Nanobody changes at a loop-rich site on a thioredoxin domain

The site on this thioredoxin domain-containing protein from Brevibacillus posed a problem of shape and hydrogen bonding. Its loops and adjoining helical residues presented uncharged side chains and stretches of backbone, so a binder had to fit nonpolar patches while satisfying the polar groups between them. All structures and effects on binding were computed, and none was measured.

Target sequence: MKEIIDVQKVIQVDLLHTEYSIFYLYTPLCGTCQIASQMVTMLEQLFPSVVFYRVNINTHKKLAQDWKITSVPCLIIYQRDREVARKYAFESVPDLYSWLQSLSIFQ

Starting nanobody: EVQLVESGGGLVQPGRSLTLSCAASGFTVSTYQMGWYRQAPGKQRELVAAIHGGRTNYADSVKGRFTISRDNAKNSIYLQMNSLRPEDTALYYCAASEIGSIYYYWGQGTQVTVSS

Predicted starting complex, target first:
């Protein structure tokens, strides 16, 4: 996953040139985020055409407000510059895979 | 009211050890995600160590030198800092959050200065 340092550049420039982007949102103190990050890393290998980002919400608090993030870990799907889905529950890689496959944007 | 009070900072020579303490009130340390952050002048605040449940996590720059621990009886967490380097000079903060929360409680910080 690509760690986001300049979130405004990603939103304003990079998303316009990418069909699908996935954002993994975390905080450093979050213990369950360590396990969730491992799941997302495995998921990334299953979707090589999708760009995966990771965002430390603790250093991007304006993003948390603008995207109305209520909890971590969180996975958010963008199609170009528009959010199309989000998920707060990370049960397993097969569950996450099935969830992504069920989204109309991949059909 | 949640409060976090750090202590144990000071001036030490390179290669020496120091132990930081964080006394918590308003919650039980075993039920929160807790850790230590540090901020050097002109830099962003960064995670040093985190503890929740039986799990710990460390920044790469401190692995093998620093150890985070929890004492439930004293409602406190600690940071044992060994083999201190000048690059460890920073204001050290205790931090706490509820499970899943994106919001942190912070202490006021304790200064650690590593200089010959």
């Amino acid at each position: 996953m690509k760690e986001i340092i300049d979130v405004q550049k990603v939103i304003q420039v990079d998303l316009l040139h990418t069909e699908y982007s996935i954002f993994y949102l975390y905080t450093p103190l979050c213990g369950t985020c360590q396990i969730a990050s491992q799941m997302v890393t495995m998921l990334e290998q299953l979707f090589p055409s999708v760009v995966f980002y990771r965002v430390n919400i603790n250093t991007h608090k304006k993003l948390a407000q603008d995207w109305k993030i209520t909890s971590v870990p969180c996975l958010i799907i963008y199609q170009r510059d528009r959010e199309v889905a989000r998920k707060y529950a990370f049960e397993s890689v097969p569950d996450l895979y099935s969830w992504l496959q069920s989204l109309s944007i991949f059909q | 009211e949640v409060q976090l009070v750090e202590s144990g900072g000071g001036l030490v020579q390179p290669g020496r050890s120091l132990t930081l303490s964080c006394a918590a009130s308003g919650f039980t340390v075993s039920t929160y995600q807790m850790g230590w952050y540090r901020q050097a002048p002109g830099k962003q605040r960064e995670l040093v160590a985190a503890i929740h449940g039986g799990r710990t996590n460390y920044a790469d720059s401190v692995k093998g030198r620093f150890t985070i621990s929890r004492d439930n009886a004293k409602n406190s967490i600690y940071l044992q800092m060994n083999s201190l380097r000048p690059e460890d000079t920073a204001l050290y903060y205790c931090a706490a959050s509820e499970i899943g929360s994106i919001y942190y409680y912070w202490g006021q910080g304790t200064q650690v200065t590593v200089s010959s």

Residues were numbered sequentially along each chain, not by an antibody scheme, and belong to the nanobody unless marked as the target's. In the starting model, Gln33, Tyr37, Leu47, Ala50 and Tyr104 gathered around target Pro28 and Leu29. In CDR3, Gly100 made backbone hydrogen bonds to a second target loop, and Ile102 lay against target Ile57, Ile69, Ser71 and Val72. Each step was made from, and compared with, the working design, meaning the best sequence up to that point.

1. Serine was put in place of Thr31, a CDR1 residue with no lasting target contact. The calculation was essentially indifferent, and the change was not kept. Serine found no steady partner either, so the missing methyl group probably mattered little.

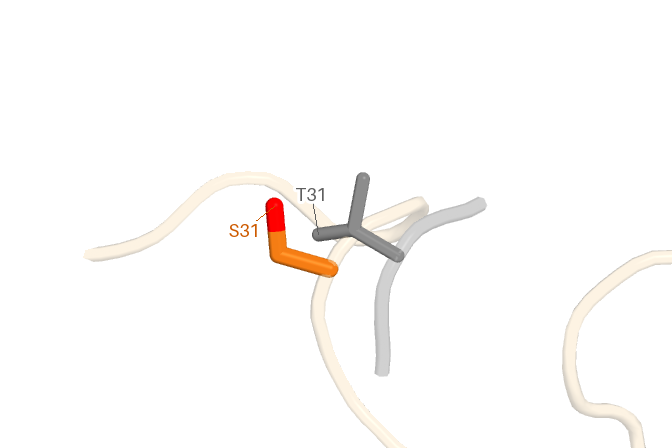
Serine in place of Thr31, with no target residue near enough to draw; close-ups show old side chains in gray, new ones in orange and target residues in blue. In every panel, a dashed line is a polar contact in that particular model; the discussion ignores those that don't recur across predictions.

2. Arginine went in place of Gly35, which only grazed target Leu29 from CDR1. This was strongly disfavored by the calculation, and glycine stayed. The complex could no longer be modelled with confidence, possibly because a long, charged side chain had no room beside the target loop.

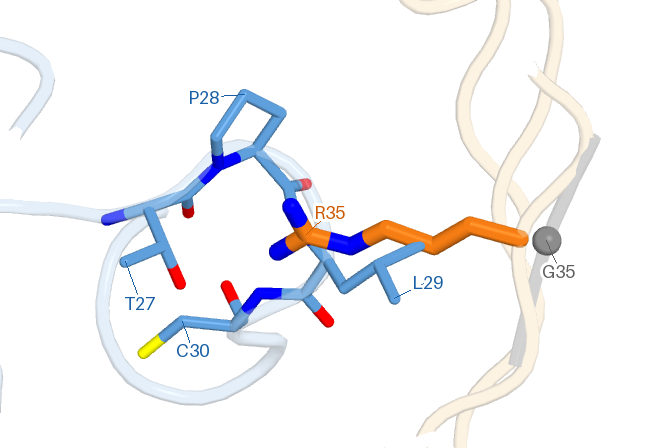
Arginine in place of Gly35, laid onto the earlier pose beside target Thr27 to Cys30.

3. Leucine was tried in place of Ala50, a CDR2 residue resting against target Leu29. The change was expected to reduce affinity and was dropped. No reliable binding geometry emerged. Although leucine suits a nonpolar neighbor chemically, its bulk may have crowded this one.

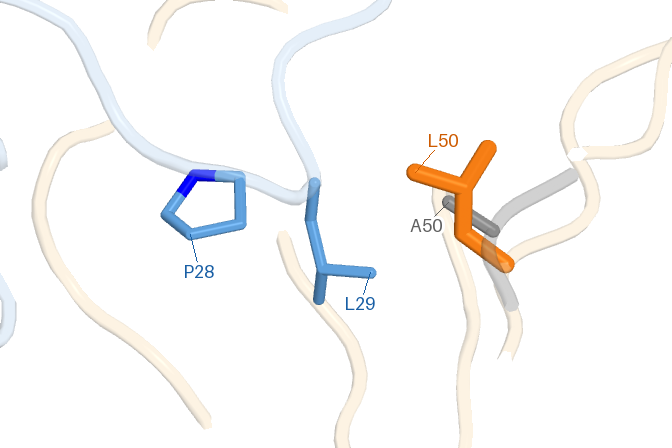
Leucine in place of Ala50, near target Pro28 and Leu29.

4. Tyrosine was put in place of Arg55, which lay against target Ile35 from CDR2. Predicted affinity was about level, so the working design stood. Tyrosine contacted target Gly31 and Gln34 instead, with a hydrogen bond to the latter, apparently an even trade.

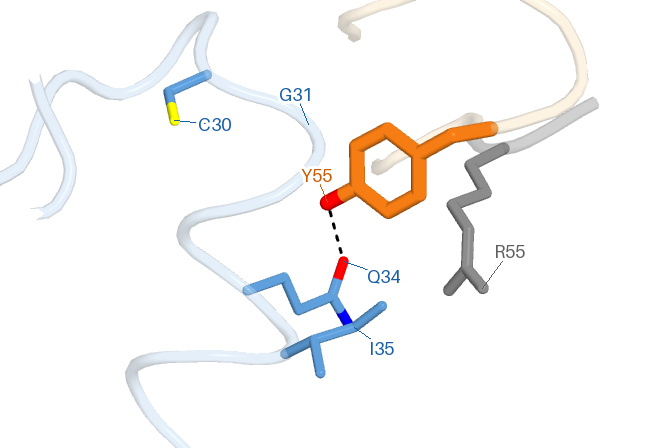
Tyrosine in place of Arg55, near target Gly31, Gln34 and Ile35.

5. This step combined asparagine in place of Gly35 with arginines in place of Ser97 and Gly100 in CDR3. Gly35 and Ser97 had brushed target Leu29, while the Gly100 backbone had hydrogen-bonded to target Ser71 and Val72. The calculation heavily disfavored the set, and it was discarded. With no dependable model of the complex, crowding was a plausible cause, but no single change could be blamed.

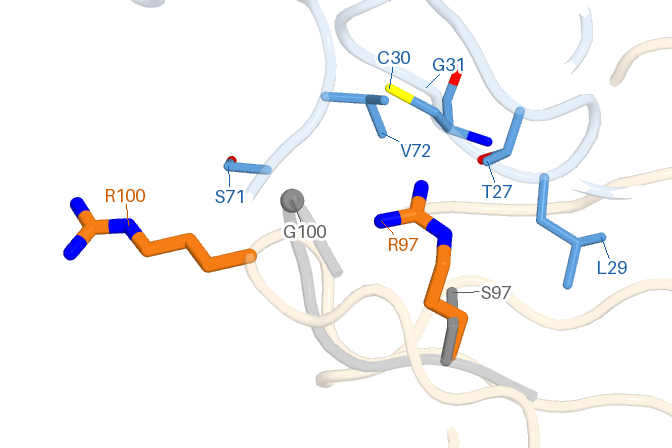
Arginines in place of Ser97 and Gly100, laid onto the earlier pose near target Leu29, Ser71 and Val72.

6. Tyrosine went in place of Ala50, arginine in place of Asn57 and phenylalanine in place of Tyr104. In CDR2, Ala50 had touched target Leu29 and Asn57 target Gln34. From CDR3, Tyr104 had contacted target Thr27, Leu29 and Asn58, hydrogen-bonding to the threonine and the leucine's backbone. A large loss of affinity was predicted, and nothing was kept. The binding geometry became uncertain; extra bulk at 50 or the missing hydroxyl at 104 could have contributed.

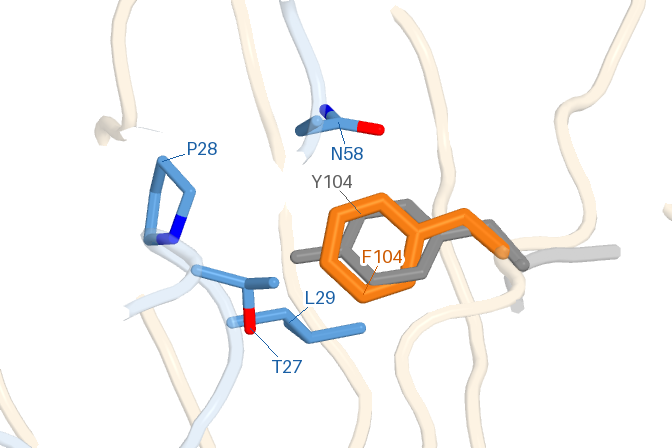
Phenylalanine in place of Tyr104, near target Thr27, Leu29 and Asn58.

7. Asparagine was put in place of Gln33, serine in place of Arg55 and arginine in place of Asn57. Gln33, in CDR1, had touched target Leu29 and Cys30 and hydrogen-bonded to the target Gly31 backbone; Arg55 and Asn57 had met target Ile35 and Gln34, respectively. The combination was favored by the calculation and became the working design. Arg57 still lay against target Gln34 and added hydrogen bonds to the backbone of target Pro28, Leu29 and Cys30. Asn33 retained target Leu29 and Gly31, Ser55 had no steady partner, and His52 settled onto target Gly31. Tyr37 lost contact with target Pro28, as did Ala50 with target Leu29. Arginine's ability to reach backbone carbonyls offered a likely reason, although this step did not isolate it.

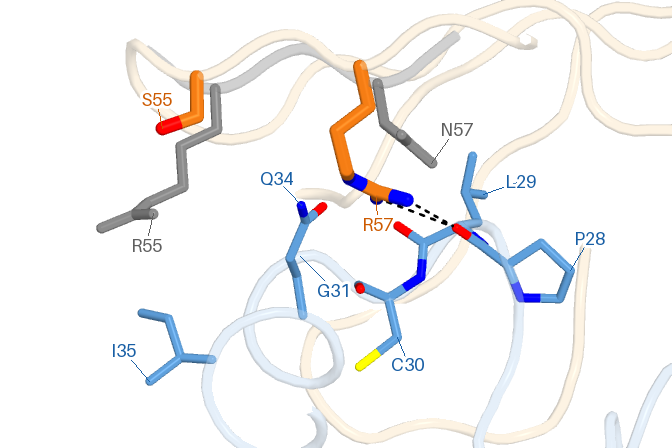
Arginine in place of Asn57 and serine in place of Arg55, near target Pro28 to Gly31, Gln34 and Ile35.

8. Asparagine returned in place of Arg57, with alanine in place of Ser97 and aspartate in place of Tyr104. Arg57 had bonded to the target loop's backbone, Ser97 had skimmed target Leu29, and Tyr104 by now also hydrogen-bonded to target Asn58. The set was expected to reduce affinity sharply and was rejected. No trustworthy complex resulted, perhaps because two residues holding the same loop were removed together.

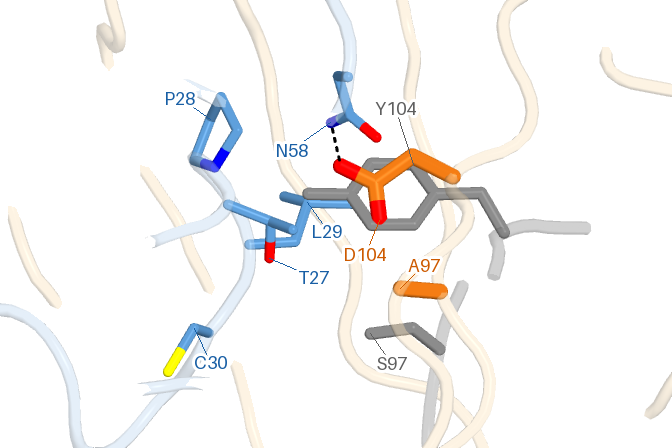
Aspartate in place of Tyr104 and alanine in place of Ser97, near target Thr27, Leu29 and Asn58.

9. Leucine was tried in place of His52, the CDR2 residue lying on target Gly31. The calculation strongly disfavored it, and histidine remained. The variant could not be placed with confidence. A flat, polar ring may have fitted the exposed backbone at a glycine better than a branched hydrocarbon could.

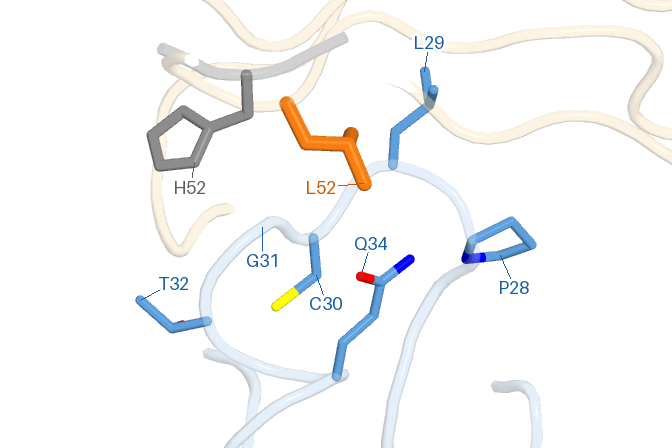
Leucine in place of His52, near target Leu29, Gly31 and Gln34.

10. Asparagine went in place of Gly100, whose backbone had hydrogen-bonded to target Ser71 and Val72. This change was expected to enhance affinity and was carried forward. The backbone pairing with target Val72 survived, though the bond to target Ser71 did not, and the new side chain bonded to target Thr32 and the target Val72 backbone. An amide both donates and accepts hydrogen bonds, which probably let it bridge helix and loop.

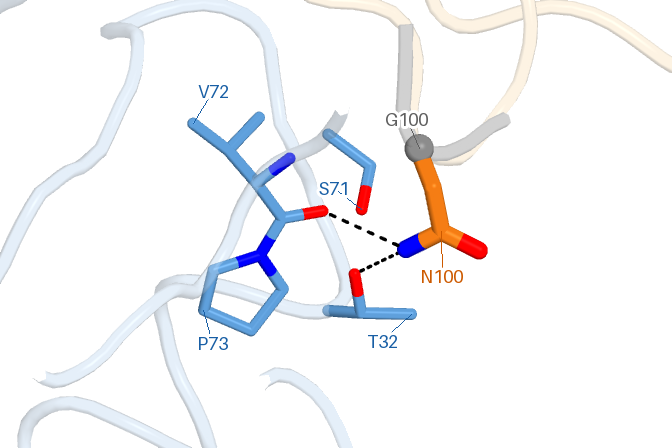
Asparagine in place of Gly100, near target Thr32, Ser71 and Val72.

11. Tyrosine was put in place of Arg57, which in the current model bonded to the target Pro28 backbone and leaned on target Gln34. Predicted affinity fell, so arginine was retained. Tyrosine made only a glancing contact with target Gln34, suggesting that its rigid ring could not deliver a donor to the backbone as flexible arginine had.

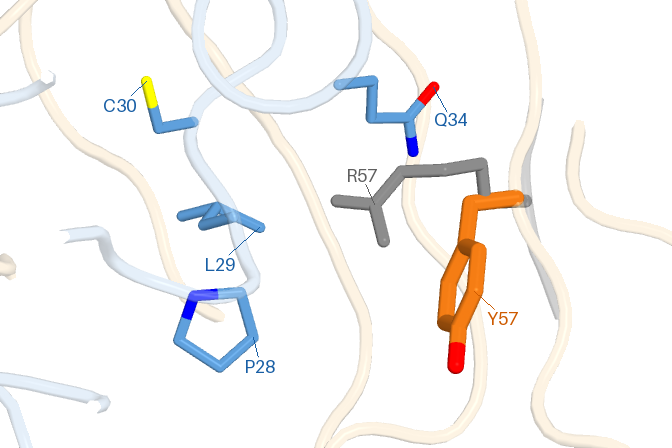
Tyrosine in place of Arg57, near target Pro28 and Gln34.

12. Aspartate was tried in place of Asn100, the link between target Thr32 and Val72. It was disfavored by the calculation and set aside. Aspartate kept the bond to target Thr32 and the backbone pairing, and its backbone regained target Ser71, but the side-chain bond to the target Val72 backbone disappeared. The likely cause was that a carboxylate lacks asparagine's hydrogen-bond donor.

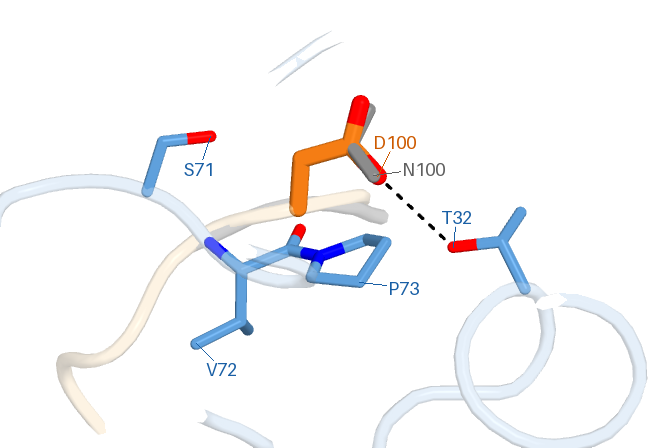
Aspartate in place of Asn100, near target Thr32, Ser71 and Val72.

13. Aspartate was tried in place of Asn33, which touched target Leu29 and Cys30 and hydrogen-bonded to the target Gly31 backbone. The calculation favored the change, and it joined the working design. The contacts were unchanged and did not explain the gain. Possibly a carboxylate accepted the backbone hydrogen bond more strongly, helped by the partial positive charge at the start of a helix.

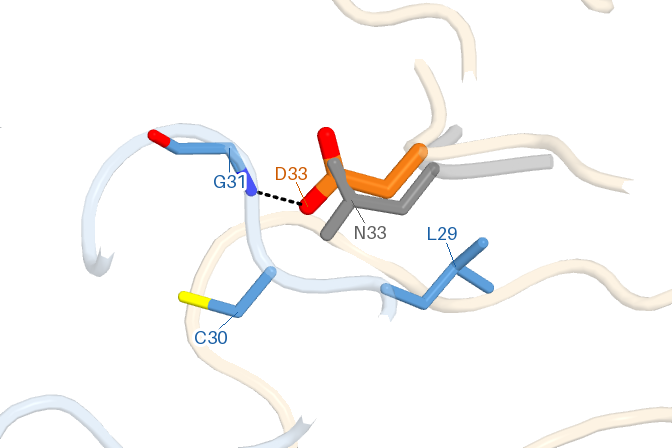
Aspartate in place of Asn33, near target Leu29, Cys30 and Gly31.

14. Phenylalanine went in place of His52, glycine in place of Asn100 and aspartate in place of Tyr103. His52 had covered target Gly31, Asn100 had bridged target Thr32 and Val72, and Tyr103 in CDR3 had lacked a steady partner. Together these were expected to reduce affinity, and none was adopted. Phe52 spread over target Leu29, Gly31 and Gln34, and Tyr37 met target Leu29. Target Lys61 gained a salt bridge to Asp103 and a hydrogen bond to the Ile102 backbone. However, Gly100 kept only its backbone pairing with target Val72, and Arg57 lost its bond to the target Leu29 backbone. Those losses may have outweighed the new contacts.

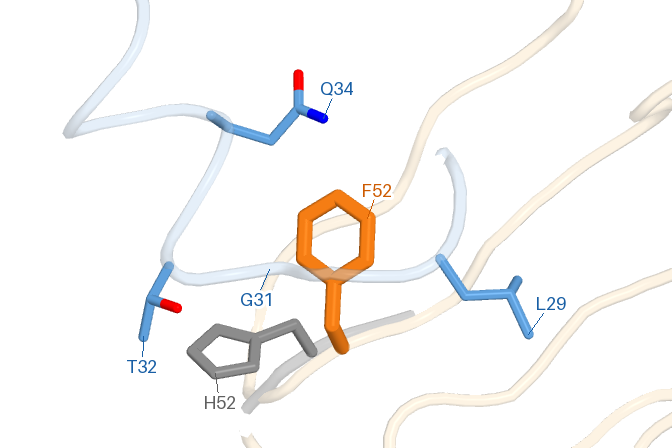
Phenylalanine in place of His52, near target Leu29, Gly31 and Gln34.

15. This step put asparagine in place of Asp33, glycine in place of Asn100 and aspartate in place of Tyr104. Among their contacts, the old side chains had bonded to the target backbone at Gly31, Val72 and Leu29, respectively. The calculation disfavored the set by a wide margin, leaving the working design intact. No convincing complex was obtained, probably because several anchoring points were weakened at once.

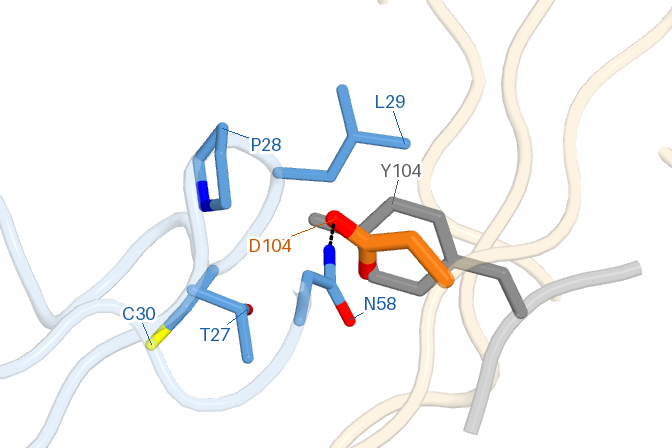
Aspartate in place of Tyr104, near target Thr27, Leu29 and Asn58.

16. Glycine alone was put in place of Asn100, which had hydrogen-bonded to target Thr32 and Val72. Affinity was expected to drop, and asparagine stayed. Only the backbone pairing with target Val72 remained, supporting the inference that the amide's own bonds made it useful.

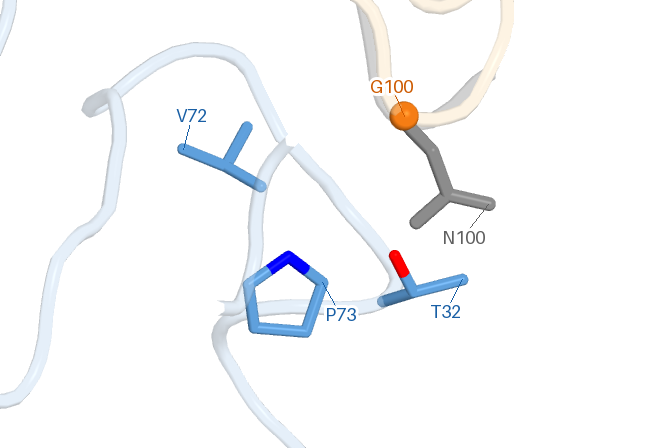
Glycine in place of Asn100, near target Thr32, Val72 and Pro73.

17. Leucine went in place of Gly35, serine in place of Ile99 and phenylalanine in place of Tyr104. Gly35 had lightly touched target Leu29, Ile99 in CDR3 had grazed target Thr32, and Tyr104 had hydrogen-bonded to target Thr27, Leu29 and Asn58. The combination was strongly disfavored by the calculation and was not kept. Its placement on the target was unresolved. Bulk at 35 and loss of the hydroxyl at 104 were plausible causes that could not be separated.

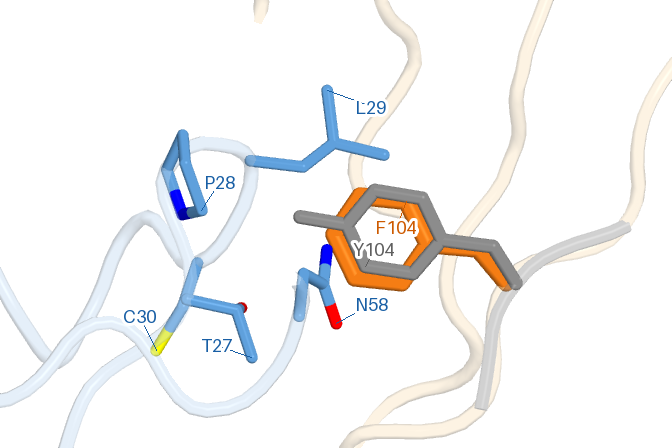
Phenylalanine in place of Tyr104, laid onto the earlier pose near target Thr27, Leu29 and Asn58.

The best design overall was the one reached in step 13, with aspartate in place of Gln33, serine in place of Arg55, arginine in place of Asn57 and asparagine in place of Gly100. The calculation strongly favored it over the start, although its predicted interface carried only moderate confidence.

Final nanobody: EVQLVESGGGLVQPGRSLTLSCAASGFTVSTYDMGWYRQAPGKQRELVAAIHGGSTRYADSVKGRFTISRDNAKNSIYLQMNSLRPEDTALYYCAASEINSIYYYWGQGTQVTVSS

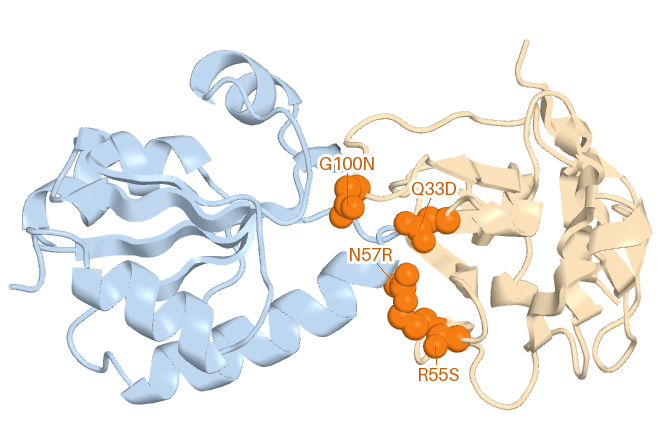
The final complex, with the target in pale blue, the nanobody in pale orange and side chains that differ from the start as orange spheres.

Against this target, the predictions favored side chains that hydrogen-bonded to exposed backbone: aspartate at 33 for target Gly31, arginine at 57 for target Pro28 and Leu29, and asparagine at 100 for target Val72, with a further bond to target Thr32. Aspartate was preferred over asparagine where the target apparently needed an acceptor, and the reverse held where it needed a donor. Histidine at 52 covered target Gly31, while tyrosine at 104 linked target Thr27, Leu29 and Asn58, though it was never changed alone. Leu47 and Ile102 supplied nonpolar contacts and were not varied.

The predictions argued against bulky residues at 35 and 50, leucine at 52, tyrosine at 57, and glycine or aspartate at 100, and every combination that removed Tyr104 was strongly disfavored. Positions 31 and 55 appeared tolerant of the changes tried.